Interviewer: What surface of the target does the binder cover?

Designer: A patch of helices and loops on glutamate racemase from an unclassified Veillonella, mixing hydrophobic and charged side chains. The binder is a nanobody, numbered sequentially along its chain. Every structure and every shift in binding here comes from computation, with no measurement to confirm it.

Interviewer: The target sequence is: MTPIQKELPIGVFDSGIGGLSVLSVLAQEFPEEDFIYVGDSANNPVGNRPIEEIEGIATKIAEFLVAQPVKLIVIACNTFSVVALDKLSKQFDVPIVGMAQGIHDALRIKVKQKRKGPLGIMATVATINSHKHMDAVHTLKPHVKVVEQGCKDLAACIEEGHLDDAVLRHCAKEYVQPLVEANVEVAILGCTHYPLVEPILRELAKEQICFVDPAWETSDAVGAILYGEDLEQTSGRKGSIQVCVTSHADRVTSIVQDIFKDTSLEAKLITL

The starting nanobody, our first template, is: EVQLVESGGGLVQAGGSLRLSCVASGIIKQINSNAWYRQPPGNERDWVATIKGRGAEEADSVKGRFTVSRDNAKNTLYLQMNSLEPEDTATYYCWDWDGMIWGQGTLVTVSS

The two are predicted to dock like this:
């Protein structure tokens, strides 16, 4: 590894705006690192596509990021992480990190804060139907009750820019209320869109539920790789954020400025 | 495909030491933050220790006795276990939370 690689940015990608939640955590944990974010919003949604098509979309994004260049890629999308991580890791020489699941943090919070109710999982219907979170929890703790909540419309609502309005509150209440009624006290946000509206979810749950964002576990993995591969930025200066999207750049600019509280940030329209 | 392979388990007397290893098999470009868990006979898996960024974190029950470390050049996660007690008897597993994969486990038996 050469000293020049340390100065390269970290690439972060998703199919839309959900990955901005992951970027927000990464920028917070690594304030000296530079980031290039790609949201392939022109191909959104990806979750219902054939697997080979999803892999192809992820490959094009990874090719774009490698060509910038970047020193590390974070797949800030649960679907791309599950489908494409292995293929991309074999194809490209840069380290590639997928989304963690939040299970370790959720179980530790239950114990540390004495939250004895069932463990909640909020995710897309497809993710819930896979039972991957529940199976992983039960490998560790077979007797922990799990309440799975498929959130059919929530990611789409957030993607359209509803982050703190009546439309979001109406949509999200349908998915939060069953968790409250089941006495859930800890819930995993199993879609990268959901942390963008976590304060609203907390409000709707009347503060009963601690929501776990898997991006924090993901950031721990990123940090371990940066340190272990000698890739940590050493400039001493504040890192930059560059946001690229394949459609809807004006709307995404507004969302980015709100998430980061920084009116100087803009989403740049690109073609993959 | 990628698998995690634990080794180093065995029978040891109380007060003894063992060093467990977890090696990723197959083609892996990286090792992410990894954790050790253990499953005592007839019980659930309990968290033991985790590499977190530059550092590590250990469960209270093993703090001061167990040390987790990683050797990136060898693609290997280690658990150094000292001052072993009969209550440490368990199958020990490594976990790669990025890839959501478990190893097959290695049995540690601590006799009194």
């Amino acid at each position: 590894m050469t000293p020049i690689q340390k100065e390269l940015p970290i690439g972060v990608f998703d199919s839309g705006i959900g990955g901005l939640s992951v970027l927000s955590v990464l920028a917070q944990e690594f304030p000296e690192e530079d980031f290039i974010y790609v949201g392939d919003s022109a191909n959104n949604p990806v979750g219902n596509r054939p697997i080979e098509e999803i892999e192809g979309i992820a490959t094009k994004i990874a090719e774009f990021l490698v060509a910038q260049p970047v020193k590390l890629i974070v797949i800030a999308c649960n679907t791309f992480s599950v489908v494409a991580l292995d293929k991309l890791s074999k194809q490209f020489d840069v380290p590639i990190v997928g989304m963690a699941q939040g299970i370790h943090d959720a179980l530790r919070i239950k114990v540390k804060q004495k939250r004895k109710g069932p463990l909640g999982i909020m995710a897309t219907v497809a993710t819930i139907n896979s039972h991957k979170h529940m199976d992983a929890v039960h490998t560790l703790k077979p007797h922990v009750k799990v309440v799975e909540q498929g959130c059919k419309d929530l990611a789409a609502c957030i993607e359209e820019g509803h982050l703190d309005d009546a439309v979001l509150r109406h949509c999200a209440k349908e998915y939060v209320q069953p968790l409250v009624e089941a006495n859930v006290e800890v819930a995993i946000l199993g879609c990268t869109h959901y942390p963008l509206v976590e304060p609203i979810l907390r409000e709707l749950a009347k503060e009963q539920i601690c929501f776990v964002d898997p991006a924090w576990e993901t950031s721990d993995a990123v940090g371990a790789i940066l340190y272990g591969e000698d890739l940590e930025q050493t400039s001493g200066r504040k890192g930059s954020i560059q946001v690229c999207v394949t459609s809807h750049a004006d709307r995404v600019t507004s969302i980015v400025q709100d998430i980061f509280k920084d009116t100087s940030l803009e989403a740049k329209l690109i073609t993959l | 495909e990628v698998q995690l392979v634990e080794s180093g388990g065995g029978l040891v007397q109380a007060g003894g030491s063992l060093r467990l290893s977890c090696v990723a098999s197959g083609i892996i470009k990286q090792i992410n933050s990894n954790a050790w868990y253990r499953q005592p006979p007839g019980n659930e898996r309990d968290w033991v220790a985790t590499i977190k960024g530059r550092g590590a974190e250990e469960a209270d029950s093993v703090k001061g006795r167990f040390t987790v470390s990683r050797d990136n050049a060898k693609n290997t996660l280690y658990l150094q276990m000292n001052s072993l007690e009969p209550e440490d008897t368990a199958t020990y597993y490594c976990w790669d939370w990025d890839g959501m994969i478990w190893g097959q486990g290695t049995l540690v038996t601590v006799s009194s």

What does G53V, in CDR2, do?

Designer: Predicted affinity falls. The binder's G53 lightly brushes D220, G223 and A224 on a target helix. The valine variant cannot be placed reliably, perhaps because a branched side chain lacks room there.

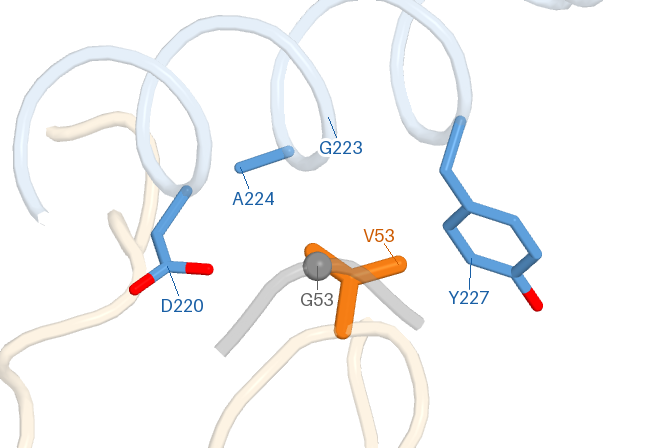
G53V near target D220, G223, A224 and Y227, with the old side chain gray, the new one orange and target residues blue. Each close-up shows one of several predicted models, with close polar atoms joined by dashes; the text counts only contacts that most of the models share.

Interviewer: And R54G, next door?

Designer: It is predicted to bind worse. The arginine lies against target Y227 and forms a salt bridge with E232. Glycine can supply neither interaction, which probably explains the loss, though its binding mode is uncertain.

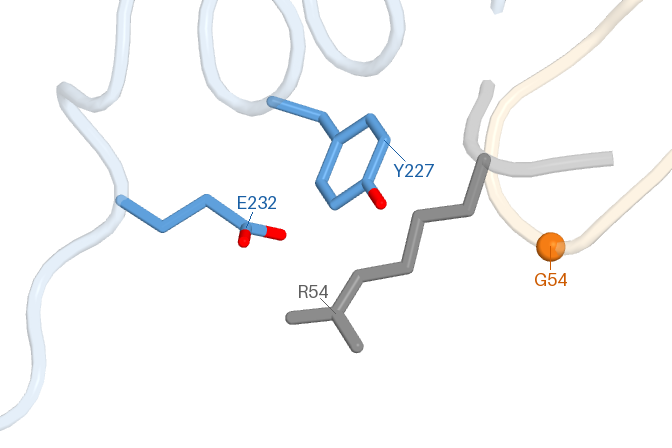
R54G overlaid on the template's pose, with target Y227 and E232.

Interviewer: What about K29L and Q30S in CDR1, with R54K and E57D in CDR2?

Designer: Predicted binding is much weaker. In the template, K29 pairs with target D93, Q30 hydrogen-bonds to the backbone of target I96, and R54 and E57 pair with target E232 and R108. Leucine removes a charge and the other replacements shorten the reach. With no dependable pose, I cannot assign the blame.

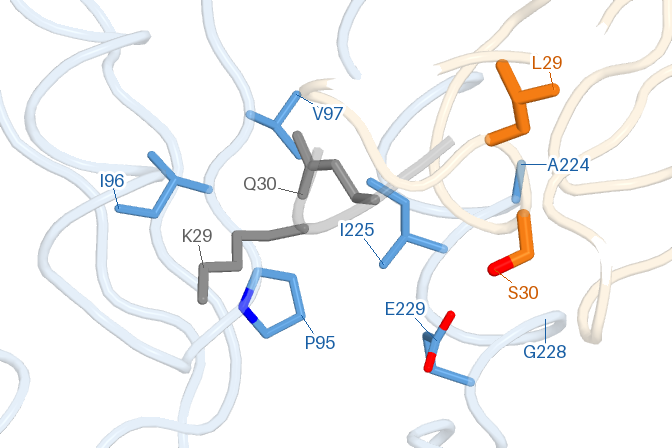
Q30S and K29L overlaid on the template's pose, near target P95, I96 and I225.

Interviewer: How does G53L fare?

Designer: It is expected to reduce affinity sharply. No clear pose emerges, but leucine's bulk plausibly crowds the helix that glycine only grazes.

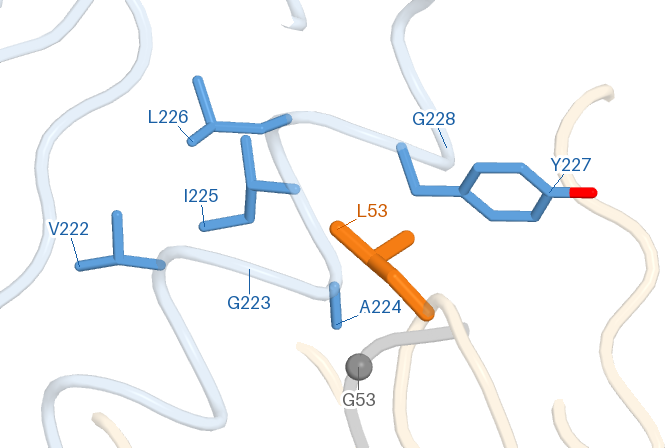
G53L overlaid on the template's pose, beside target G223, A224 and Y227.

Interviewer: Take Q30G and G53A together with W97Y and D98W in CDR3.

Designer: Predicted affinity is about unchanged, so the template stays. G30 gives up the hydrogen bond to target I96, while A53 fits lightly against the helix. Y97 keeps target E217 but loses D220, and W98 meets A221 instead of V97 and G98. The binder's R45 also leaves target L140, and its R54 leaves Y227. Gains and losses may cancel.

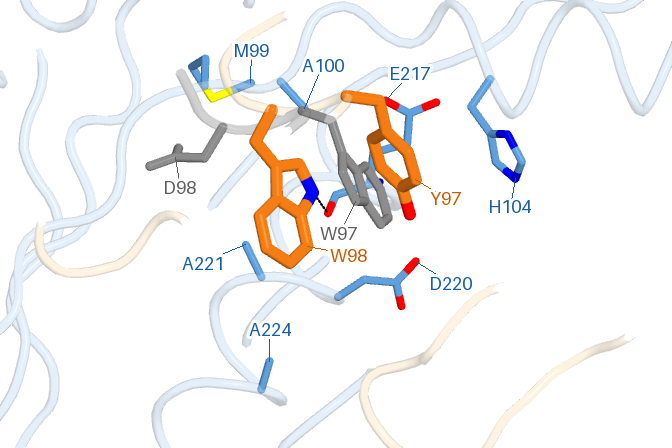
D98W and W97Y near target E217, D220 and A221.

Interviewer: What happens with D98E?

Designer: That is predicted to weaken binding. The aspartate rests against target V97 and G98. Glutamate may push a negative charge further into a largely nonpolar spot, but the pose is too doubtful to show it.

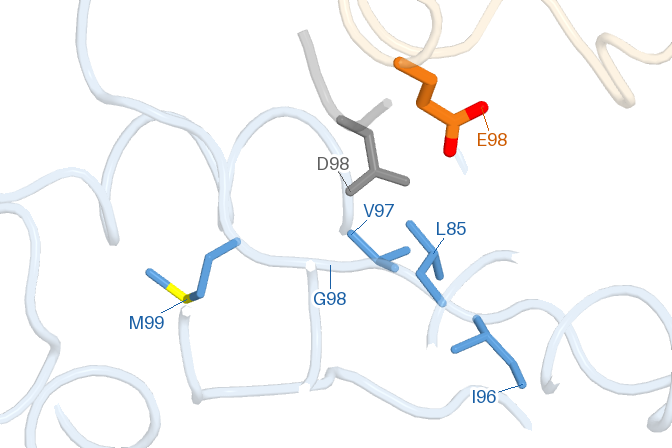
D98E near target L85, V97 and G98.

Interviewer: And T50S, in CDR2?

Designer: Predicted affinity drops. Threonine and serine both just reach target H104, but the binder's R45 loses its backbone hydrogen bond and side-chain contact with target L140. Threonine's methyl group may help brace the nanobody, although the local contacts do not explain the result.

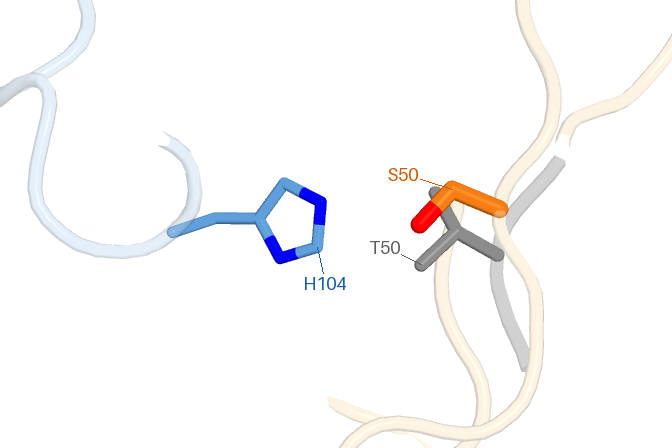
T50S beside target H104.

Interviewer: What does G53M give?

Designer: Weaker predicted binding, with no settled pose. Methionine is flexible, yet it may still be too large for the gap beside target G223 and A224.

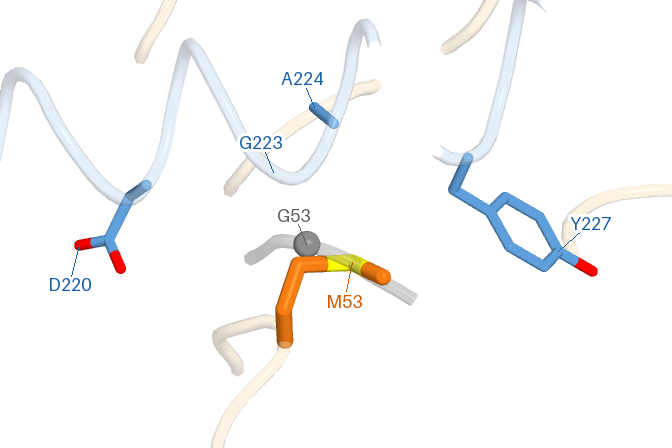
G53M near target D220, G223, A224 and Y227.

Interviewer: How about I31R and S33Y in CDR1, plus G53S and R54Y?

Designer: The combination is predicted to bind far worse. I31 and S33 have no lasting contact with the target, G53 sits close to the helix, and tyrosine cannot replace R54's salt bridge to target E232. That last loss is a plausible contributor, but the pose is unreliable and the mutations cannot be separated.

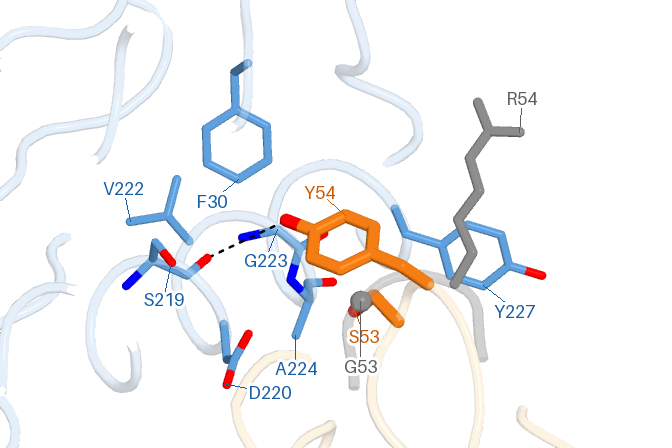
R54Y and G53S near target D220, G223 and Y227.

Interviewer: What comes of T50A?

Designer: Predicted affinity falls steeply, and the variant has no trustworthy pose. A faint contact with target H104 hardly accounts for that. Since serine also does worse, I suspect threonine's shape and hydroxyl both support the binding surface.

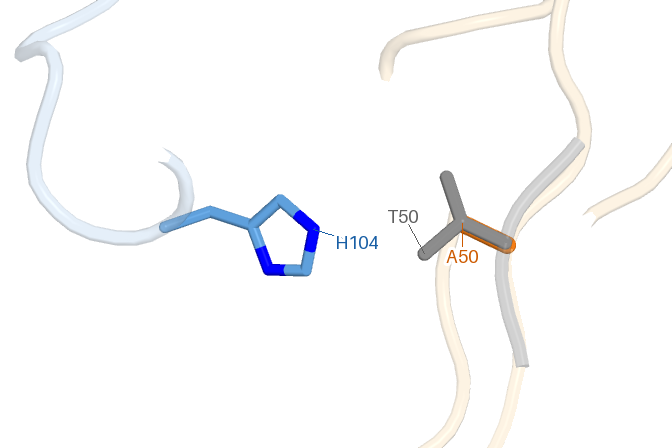
T50A overlaid on the template's pose, beside target H104.

Interviewer: And D98Y?

Designer: It is predicted to strengthen binding, and becomes the template. Where aspartate meets target V97 and G98, tyrosine meets L85, G98 and M99. An uncharged side chain probably suits this hydrophobic patch better. Size alone seems an unlikely explanation, since the combination containing tryptophan here brings no net gain.

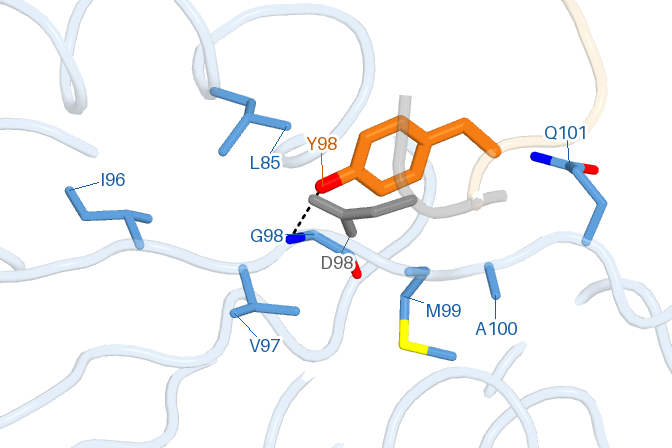
D98Y among target L85, V97, G98 and M99.

Interviewer: What about N32Y in CDR1, E58Y in CDR2, and Y98Q and G99R in CDR3?

Designer: Predicted affinity rises, and all of them enter the template. R99 forms a salt bridge with target D86, where glycine offered nothing. Q98 stays uncharged and keeps target G98, but gives up L85 and M99. Y32 grazes target I96, whereas N32 had no stable contact in the preceding template, and position 58 has none before or after.

Elsewhere, the binder's Q30 regains its hydrogen bond to target I96 and N72 meets E229, while W97 leaves D220. The salt bridge is an attractive explanation, but this round does not isolate it.

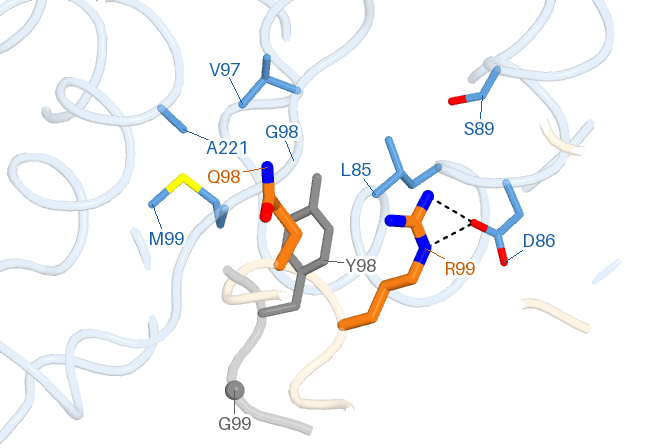
Y98Q and G99R near target L85, D86 and G98.

Interviewer: How does G53E do on this template?

Designer: It is expected to reduce affinity greatly. Glutamate makes fuller contact than glycine with target G223 and Y227, but brings its negative charge near E232. The binder's N72 also loses a hydrogen bond to target E229. Repulsion probably compounds the crowding suspected with other large residues here.

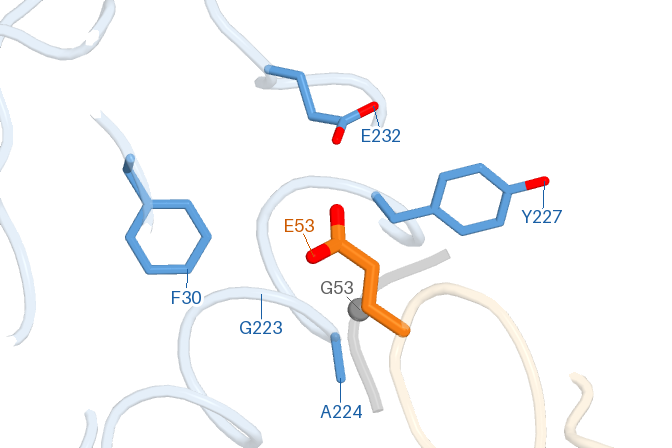
G53E near target G223, Y227 and E232.

Interviewer: And Y32L?

Designer: Predicted binding is essentially the same, and the template keeps tyrosine. Leucine loses the light touch on target I96, while the binder's K29 settles closer against D93. The aromatic ring appears dispensable in this template.

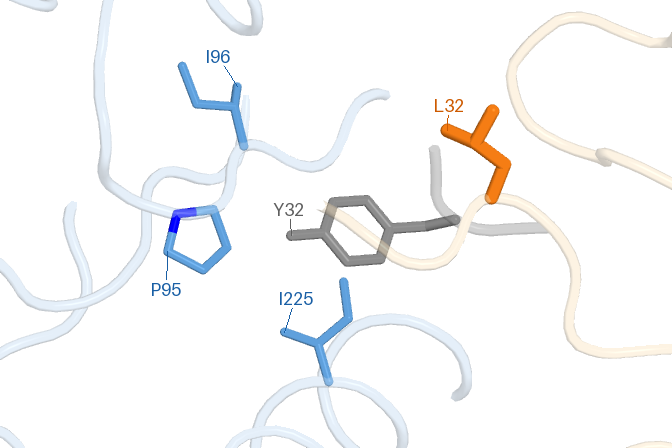
Y32L near target P95, I96 and I225.

Interviewer: What does S33L do?

Designer: It is expected to enhance affinity, and is carried forward. Neither serine nor leucine holds a contact with the target. The binder's Q98 shifts from target G98 toward V97, while Q30 and Y37 lose their hydrogen bonds to target I96 and H104. These changes do not explain the gain; leucine may act indirectly by shaping the binder's loops.

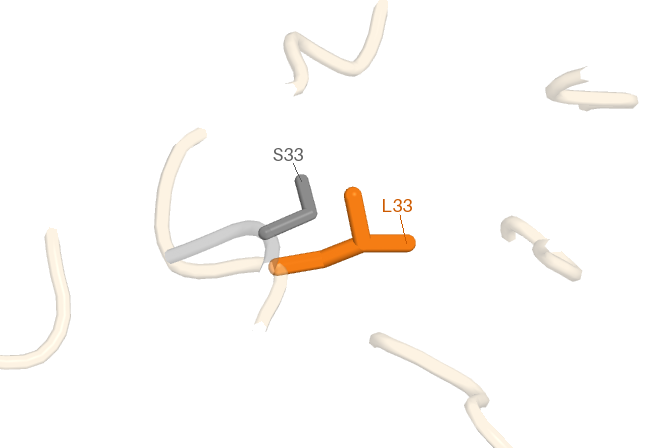
S33L, with no target residue close enough to be drawn.

Interviewer: Which design comes out best overall?

Designer: That one, carrying N32Y, S33L, E58Y, D98Q and G99R relative to the start. Its predicted binding is much stronger, and its interface is modelled with confidence.

Its sequence is: EVQLVESGGGLVQAGGSLRLSCVASGIIKQIYLNAWYRQPPGNERDWVATIKGRGAEYADSVKGRFTVSRDNAKNTLYLQMNSLEPEDTATYYCWDWQRMIWGQGTLVTVSS

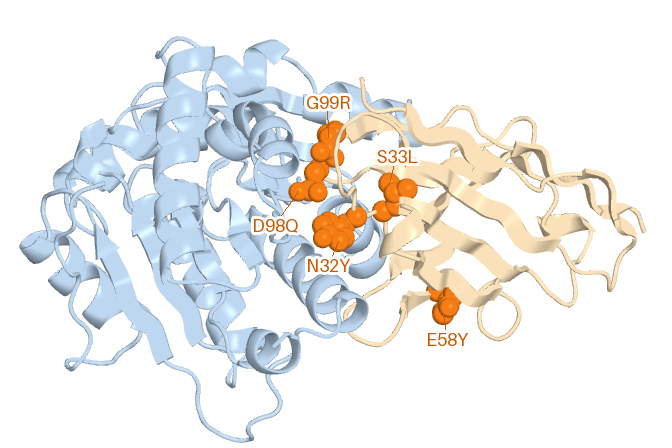
The final complex, with the target pale blue, the binder pale orange and side chains that differ from the start as orange spheres.

Interviewer: So what does this target want from a binder?

Designer: The predictions favor complementary charges spread around hydrophobic contacts. The binder's K29, R54 and R99 pair with target D93, E232 and D86, its E57 with R108, and its E44 and D46 with K141. Of these, only R54 is changed alone, and glycine there lowers predicted affinity.

In the final model, the binder's W97 lies against target V97, M99, A100 and A221, and its Y32 against P95 and I225. The framework contributes too: Y37, R45 and W102 gather around target L140, and W47 meets H104.

On the binder, the predictions favor an uncharged tyrosine or glutamine at 98, threonine at 50, leucine at 33 and glycine at 53, where alanine is tolerated in one combination. They argue against trimming T50, placing an acid at 98, or putting bulk or negative charge at 53.